The starting design is an antibody Fv modelled against a cysteine methyltransferase from Actinomycetes. The structures described here are computed, and each change in binding is a prediction rather than a measurement.

Target sequence: MVTGPDLSAEDARERYVESVLTVVEQVPPGRVTSYGAIAGVVGSGPRRVGNVLARHGAPVPWWRVVRADGSLPPSHEENARPHYLDEGTPLRSTGAVDMPAAFWDPETRE

Starting design: VH: EVQLVQSGAEVKKPGESLKISCKGSGYSFTLYPIGWVRQMPGKGLEWMGDISPVNSRTYYSEKFKVQVTISADKSISTAYLQWSSLKASDTAMYYCARIARSRRNAANYWGQGTLVTVSS VL: DIVMTQTPLSLSVTPGQPASISCRSSQSLLYAYGKNFLHWYLQKPGQSPQLLIYEASNRFEGVPDRFSGSGSGTDFTLKISRVEAEDVGVYYCMQSLQRPYTFGQGTKVEIK

Predicted complex (target, then binder):
């Protein structure tokens, strides 16, 4: 849980957003993590992580955060592909990220 | 209270090295990137680059990426800006600033500035 | 790089009168949910820059309500409803959507 009992609701919300984005910034080029893996580290659900990226993700490597099956929402796939090619991210023939090869665990940092 | 305290003014000669510092306090240092901004005498503000202290990942503006090194030591909540060989054209005021990604990367707190004077 | 253009570059204002500063970006700064990556700073004489307005229209903590920001996409305006002596300095807009972050040239506001 990002929030503590001594924090105002506004401060807790801002710290949560920064915590999610800090995890995203740590994902190395050519690697990806999942919304669920981030949620586990920050103590939330994966939907809340997704909302942070939708609202605040432009200046962070948002393409390095994918669904557990290696897919992105269809609206993001075209914009993500150049990044995967530039970074050498392992892809399956379907275009989805090859999660066994690319997954980076934010808890263990591997 | 969030504070960024920079190292003191420097007077250097061309060819000398220099490392200036920016120490953050009153907040969780690793949650917020630190940016460096140059202001040449009588001129506007220029973003030089930024660092994420948690993993030391840096971004440099193309103009500066071979000119300076940006680094951080998260164990002492300090970011650095470093030259290996100063030029007279490096004479400027240098600011560090804390970036709030939750506020669309606004630079919400600034250091007091470090004046660097490079003259022969 | 995204180019930020401010007008005017200099402004001389009678105390108590309004001031208006325009900032234009070479690309839209609008991102998801209608939020703009555009911020305004004031650098008073001899001081560090300070954040006034973030996300085009939100006043930062402690900023007087005579300061307001508006605009979206590529065109933005900072207004001071009644200029006071402590408002003297150089005003900068800044985009933070894409690296490198870039500033406008600055608008120097003086009291005449």
């Amino acid at each position: 849980m990002v929030t503590g009992p001594d924090l105002s609701a506004e401060d807790a919300r801002e710290r949560y957003v920064e915590s999610v984005l800090t995890v995203v910034e740590q994902v190395p080029p050519g690697r990806v993590t999942s919304y669920g893996a981030i949620a586990g580290v920050v103590g939330s659900g994966p939907r809340r992580v997704g909302n942070v990226l939708a609202r605040h993700g432009a200046p962070v490597p948002w393409w390095r955060v994918v669904r557990a099956d290696g897919s992105l929402p269809p609206s993001h796939e075209e914009n993500a592909r150049p990044h995967y090619l530039d970074e050498g991210t392992p892809l399956r023939s379907t275009g989805a990220v090859d999660m066994p090869a690319a997954f980076w665990d934010p808890e263990t940092r591997e | 209270e969030v504070q960024l305290v920079q190292s003191g003014a420097e007077v250097k000669k061309p060819g000398e090295s220099l490392k200036i510092s920016c120490k953050g306090s009153g907040y969780s240092f690793t949650l917020y990137p630190i940016g460096w901004v140059r202001q040449m005498p009588g001129k506007g503000l220029e973003w030089m680059g930024d660092i994420s202290p948690v993993n030391s990942r840096t971004y440099y503006s193309e103009k500066f990426k071979v000119q300076v090194t940006i680094s951080a030591d998260k164990s002492i909540s300090t970011a650095y800006l470093q030259w290996s060989s100063l030029k007279a054209s490096d004479t400027a005021m240098y600011y560090c600033a804390r970036i709030a990604r939750s506020r669309r990367n606004a630079a919400n707190y600034w250091g007091q500035g470090t004046l660097v004077t490079v003259s022969s | 790089d995204i180019v930020m253009t401010q007008t005017p570059l200099s402004l001389s204002v009678t105390p108590g009168q309004p001031a208006s500063i325009s900032c234009r970006s070479s690309q839209s700064l609008l991102y998801a949910y209608g939020k703009n990556f555009l911020h305004w700073y004031l650098q008073k004489p001899g001081q560090s820059p300070q954040l006034l307005i973030y996300e085009a229209s939100n006043r930062f903590e402690g900023v007087p309500d005579r300061f307001s920001g508006s605009g979206s996409g590529t065109d933005f305006t900072l207004k001071i409803s009644r200029v006071e002596a402590e408002d003297v300095g150089v005003y900068y807009c800044m985009q933070s959507l894409q690296r490198p972050y870039t500033f406008g040239q600055g608008t120097k506001v003086e009291i005449k």

Numbering runs sequentially along each chain. Binder residues are marked VH or VL, and unmarked residues belong to the target.

The heavy chain lies along one target helix. In CDR-H3, VH Arg101 and VH Ser102 hydrogen-bond to Glu18, and VH Arg103 forms a salt bridge with Glu14. VH Tyr32 rests against Glu18, and VH Val54 against Thr22 and Gln26. The light chain meets a second patch, where a helix runs into a loop, with VL Tyr31, VL Tyr33 and VL Arg99 spanning Ala54 to Pro59. Each variant is compared with its parent, the best design so far.

In this binder, VL Tyr31Thr is predicted to reduce binding. The CDR-L1 tyrosine lies against Arg55 and Ala58, and threonine is probably too short to cover the same surface. The variant cannot be placed reliably on the target, so this explanation is tentative. The parent is kept.

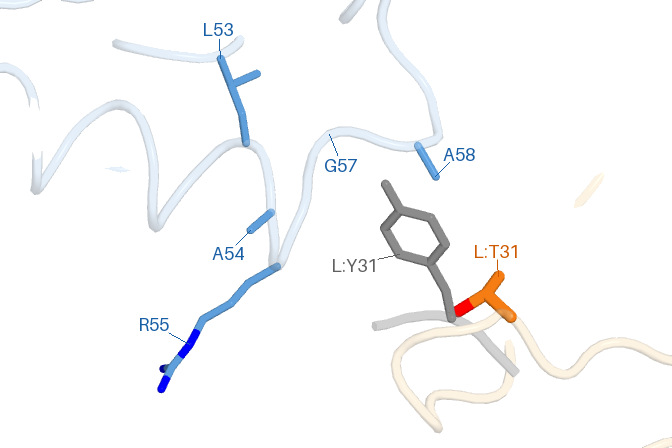
VL Tyr31Thr is shown with the old side chain in gray, the new one in orange, and target residues including Arg55 and Ala58 in blue. Throughout, dashed lines are the polar contacts of just the one model drawn; only those that persist from model to model count as bonds in the text.

The mutant VH Asn55Val/Asn105Arg shows diminished binding in the model. In CDR-H2, valine cannot make the asparagine's hydrogen bond to the Glu25 backbone, while in CDR-H3 the arginine keeps the contact with Pro59. The binder shifts, gaining contacts with Asp11 and Arg15 but losing the packing of VH Tyr32 and VH Val54. Neither mutation can be blamed alone, and both are dropped.

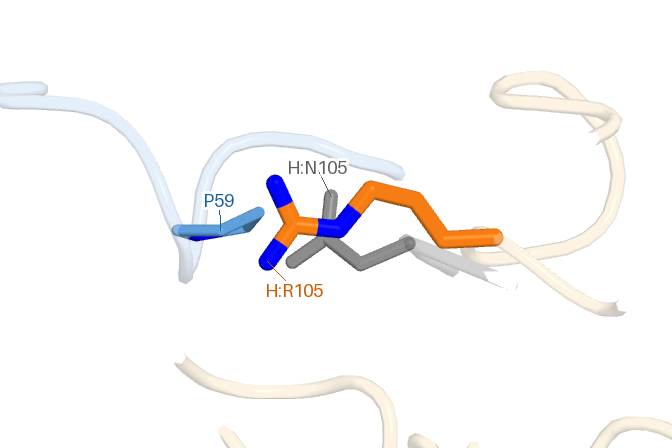
VH Asn105Arg is shown beside target Pro59.

Introduced into this binder, VH Arg103Leu is a neutral change for predicted binding. The salt bridge to Glu14 disappears, and leucine finds no lasting contact. Hydrogen bonds from VH Asn55 and VH Arg101 to the target backbone also go. The ion pair may be worth little, as often happens when water competes for both charges. The parent stays.

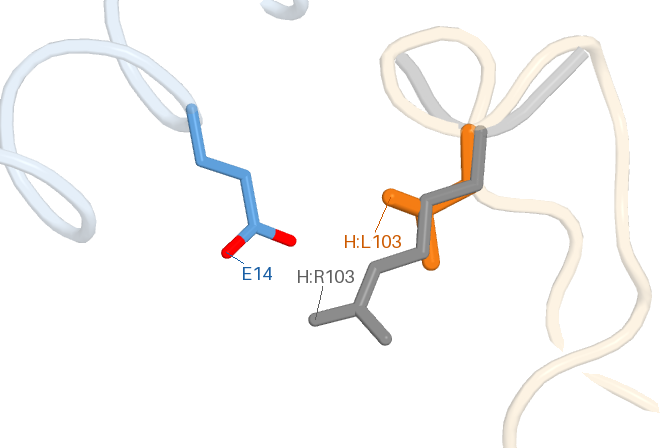
VH Arg103Leu is shown beside target Glu14.

Under VH Arg101Leu, predicted affinity for the target goes down. Arginine pairs with the charge of Glu18, hydrogen-bonds to its backbone and to Thr22, and leans on Leu21. Leucine touches Glu18 and Leu21 and retains the bond from its own backbone to Glu18, but makes no polar side-chain contacts. New contacts near His56 do not appear to compensate. A branched aliphatic group may fit this site poorly, and the mutation is set aside.

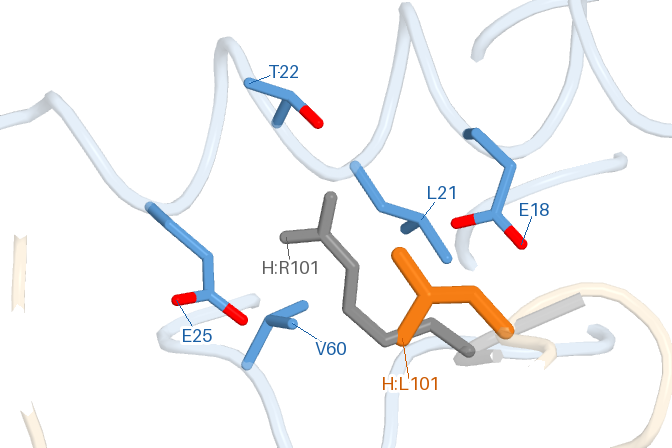
VH Arg101Leu is shown among target Glu18, Leu21 and Thr22.

In this binder, VL Phe37Ile/Leu97Tyr does not appreciably alter predicted binding. Both original residues graze Ala58, the phenylalanine also brushes Pro59, and neither replacement holds a contact. Elsewhere, salt bridges form from VH Arg57 to Glu25 and from VH Arg98 to Glu14, while VL Tyr31 leaves Arg55. These changes may offset one another, and the parent is retained.

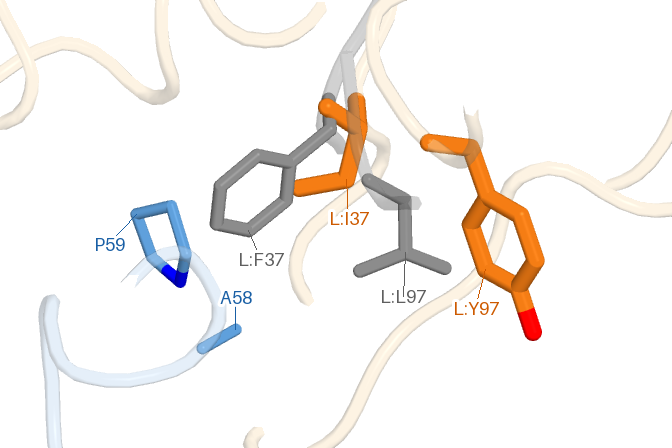
VL Phe37Ile/Leu97Tyr is shown with target Ala58 and Pro59.

In the mutant VL Ser96Phe, modelled binding is preserved. The CDR-L3 serine has no stable partner on the target, whereas phenylalanine reaches Pro59, and VL Tyr31 gains a hydrogen bond to the Ala58 backbone. The heavy chain, however, loses hydrogen bonds to the target backbone, perhaps cancelling the benefit. The mutation is not adopted.

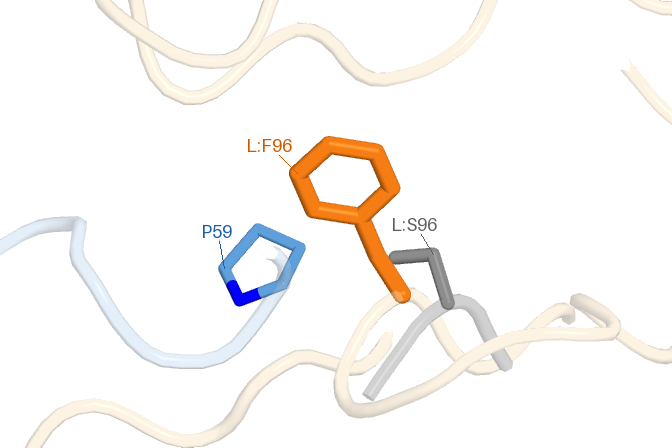
VL Ser96Phe is shown beside target Pro59.

Introduced together, VH Val54His/Arg57Phe is a setback for predicted binding. In the parent's CDR-H2, the valine fits against Thr22 and Gln26, and the arginine sits near the like charge of Arg64. Histidine may be too bulky or polar for the valine's place, but the variant has no dependable modelled position and the two effects cannot be separated. The parent stands.

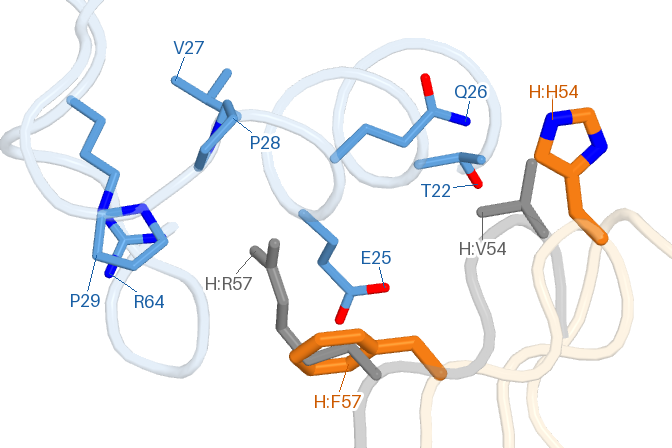
VH Val54His/Arg57Phe is shown with target Thr22, Glu25, Gln26 and Arg64.

Under VH Arg101His/VL Tyr33Phe, predicted affinity goes up. Histidine gives up the salt bridge but hydrogen-bonds to Glu18 through both backbone and side chain, and packs against Glu18 and Leu21. The CDR-L1 ring, which lay on Ala54 and Arg55, only skims Ala54 without its hydroxyl. VH Leu31 gains contact with Ser19. A compact ring may suit the helix surface, although either mutation could account for the gain. This variant becomes the parent.

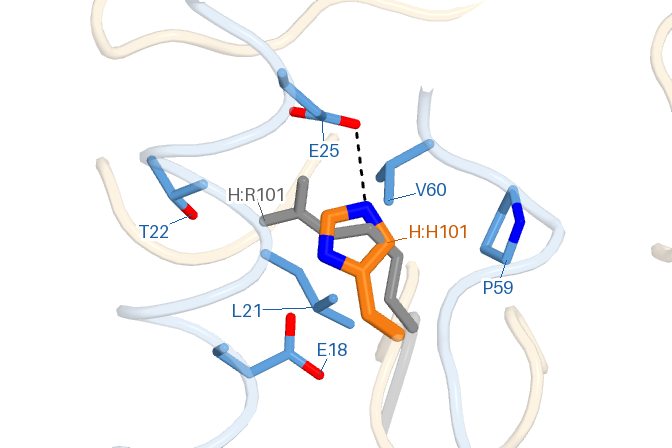
VH Arg101His is shown among target Glu18, Leu21, Thr22 and Glu25.

In this binder, VH Arg57Asn leaves computed binding about the same. In the new parent, the arginine lies against Glu25 and forms a salt bridge with it, while the shorter asparagine makes no persistent contact. That pairing therefore seems dispensable. The parent is unchanged.

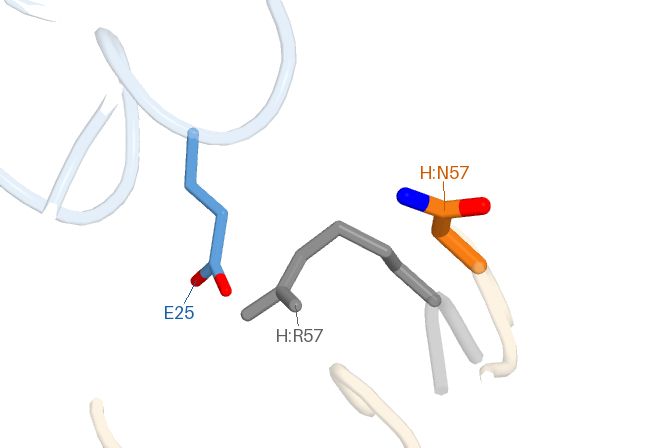
VH Arg57Asn is shown beside target Glu25.

The mutant VH Arg57Lys also preserves predicted binding. Lysine keeps the positive charge but loses the Glu25 salt bridge and sits near Arg64, while VH His101 gains packing against Glu25. The position again appears tolerant, and arginine is kept.

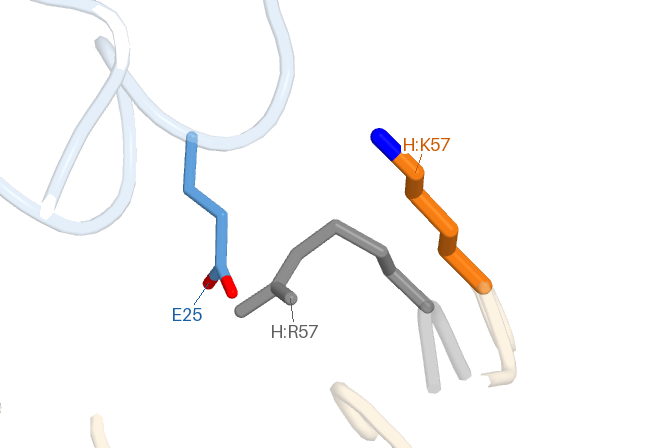
VH Arg57Lys is shown beside target Glu25.

Introduced into this binder, VH Arg103Lys is an improvement for predicted binding. Both side chains form a salt bridge with Glu14, and VH His101 gains packing against Glu25. That same packing brought no benefit in the preceding variant, and leucine was tolerated here earlier, so the contacts do not readily explain the gain. The lysine is carried forward.

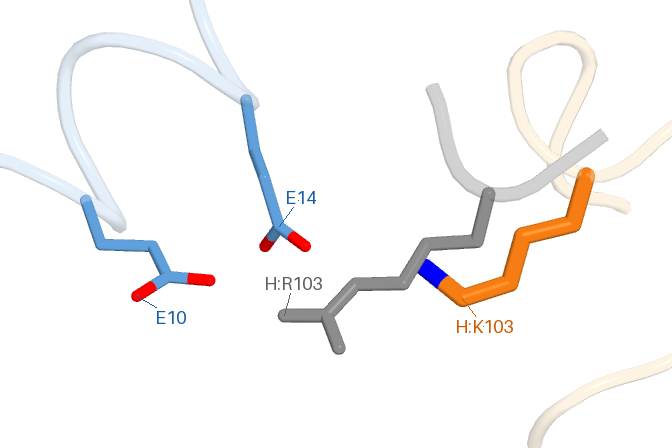
VH Arg103Lys is shown with target Glu10 and Glu14.

Under VH Tyr32Thr, predicted affinity goes down sharply. The CDR-H1 tyrosine rests on Glu18, whereas threonine touches Glu14 in a shifted complex. VH Leu31 loses its packing against Ser19 and its backbone bond to Thr22, and VH Ser52 loses a hydrogen bond to Glu25. Other contacts form, but the large ring probably helps hold the heavy chain in register along the helix. Tyrosine stays.

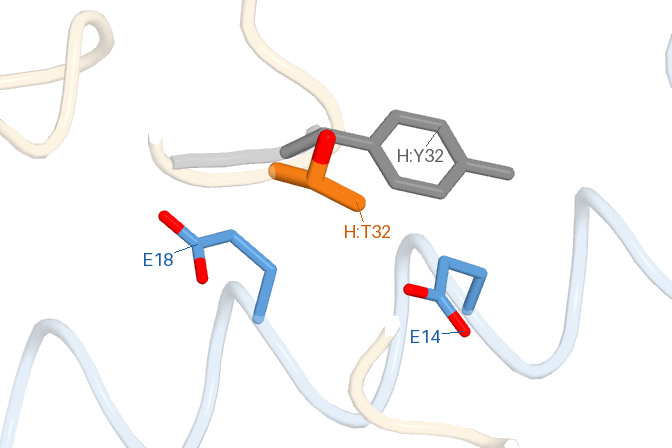
VH Tyr32Thr is shown with target Glu14 and Glu18, the parent being superimposed on the variant's pose.

In this binder, VH Leu31Asn/VL Phe37Leu is predicted to reduce binding greatly. Asparagine keeps the backbone hydrogen bond to Thr22 but loses the packing against Arg15 and Ser19. In the light chain, phenylalanine by now covers Ala58 and Pro59, and its replacement reaches only Ala58. Lost packing on both patches is a plausible cause, despite new contacts elsewhere, though each mutation's share is unknown. Neither is kept.

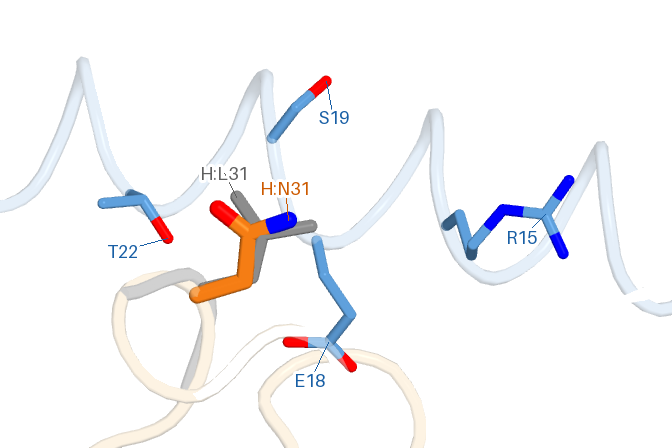
VH Leu31Asn is shown among target Arg15, Glu18, Ser19 and Thr22.

In the mutant VH Arg104Ala, modelled binding is enhanced. The CDR-H3 arginine lies against Pro59, which alanine hardly reaches. Meanwhile, Glu14 gains a hydrogen bond from VH Tyr32 and a salt bridge from VH Arg98, and VL Lys35 bonds to the Arg55 backbone. Removing a long, charged side chain may let the surrounding loops settle more closely. This variant becomes the parent.

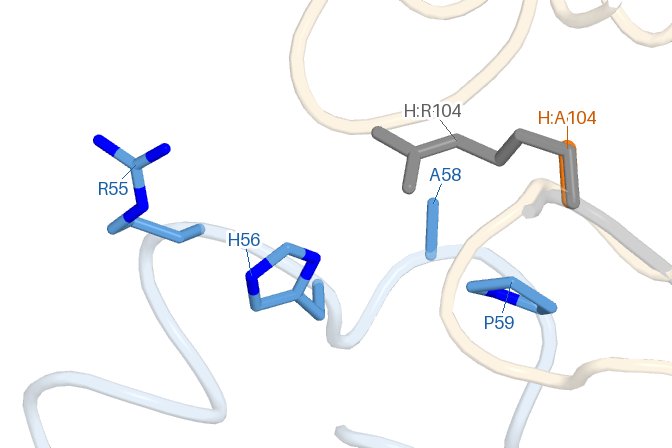
VH Arg104Ala is shown with target Arg55, His56, Ala58 and Pro59.

Introduced into this binder, VL Phe33Ile is a setback for predicted binding. In the current parent, the ring nestles among Gly57, Ala58, Trp62 and His76. Isoleucine contacts Arg55 instead, and the hydrogen bond from VL Lys35 is lost. A flat ring probably matches this partly aromatic surface better than a branched chain does, and phenylalanine is retained.

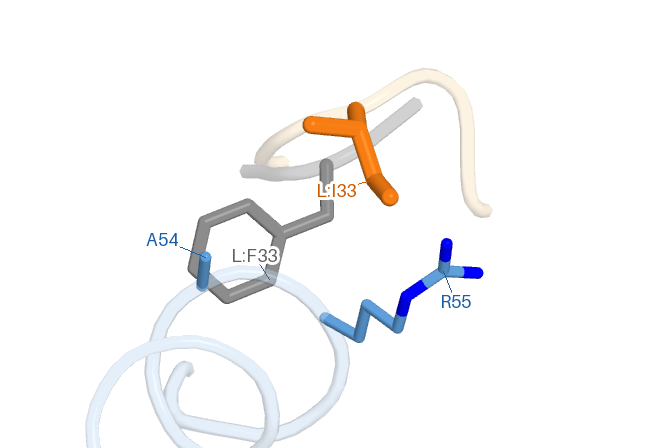
VL Phe33Ile is shown with target Ala54 and Arg55, the parent being superimposed on the variant's pose.

Under VH His101Phe, predicted affinity holds steady. Phenylalanine loses the side-chain hydrogen bonds to Glu18 and Glu25, but keeps the backbone bond to Glu18 and the packing against Leu21, Glu25 and Val60, adding Thr22. Taken with the earlier leucine result, this suggests that a flat side chain matters more here than a charged or polar one. Histidine stays.

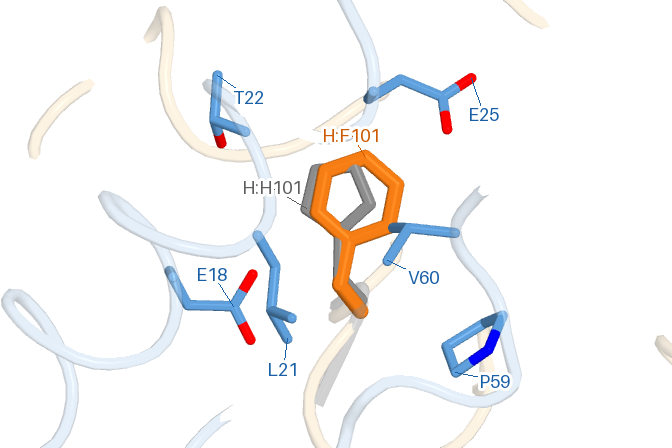
VH His101Phe is shown among target Glu18, Leu21, Thr22, Glu25 and Val60.

The best design overall is VH Arg101His/Arg103Lys/Arg104Ala with VL Tyr33Phe. Its interface is modelled with confidence, and it is predicted to bind far better than the starting design.

Final design: VH: EVQLVQSGAEVKKPGESLKISCKGSGYSFTLYPIGWVRQMPGKGLEWMGDISPVNSRTYYSEKFKVQVTISADKSISTAYLQWSSLKASDTAMYYCARIAHSKANAANYWGQGTLVTVSS VL: DIVMTQTPLSLSVTPGQPASISCRSSQSLLYAFGKNFLHWYLQKPGQSPQLLIYEASNRFEGVPDRFSGSGSGTDFTLKISRVEAEDVGVYYCMQSLQRPYTFGQGTKVEIK

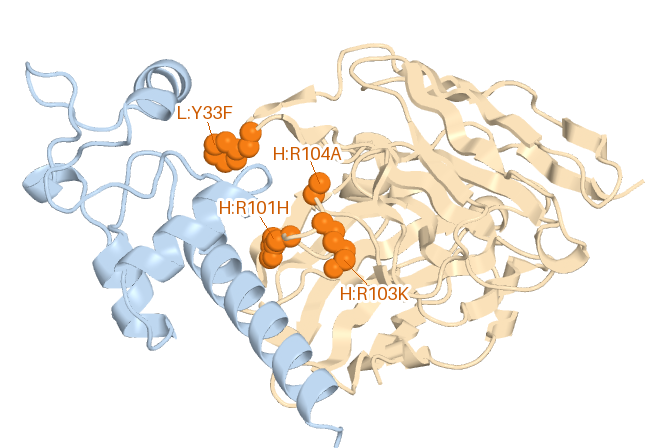
The whole final complex is shown with the target in pale blue, the binder in pale orange, and the side chains that differ from the start as orange spheres.

Against this target, the predictions favor a binder that combines close packing along the Glu14 to Gln26 helix with polar partners for its glutamates. They favor a ring, histidine or phenylalanine, at VH 101, with the backbone there and at VH Ser102 bonded to Glu18, and a tyrosine at VH 32. Lysine is preferred to arginine at VH 103, facing Glu14, and the small alanine to arginine at VH 104. On the second patch, they favor an aromatic residue at VL 33, against Ala58, Trp62 and His76.

The nonpolar VH Leu31, VH Val54 and VL Phe37 also seem worth keeping, although the evidence comes only from paired mutations and is mixed for VL Phe37. VH 57 accepts arginine, lysine or asparagine. The changes to avoid are shrinking VH Tyr32 or VL Tyr31 to threonine and placing a branched aliphatic side chain at VH 101 or VL 33.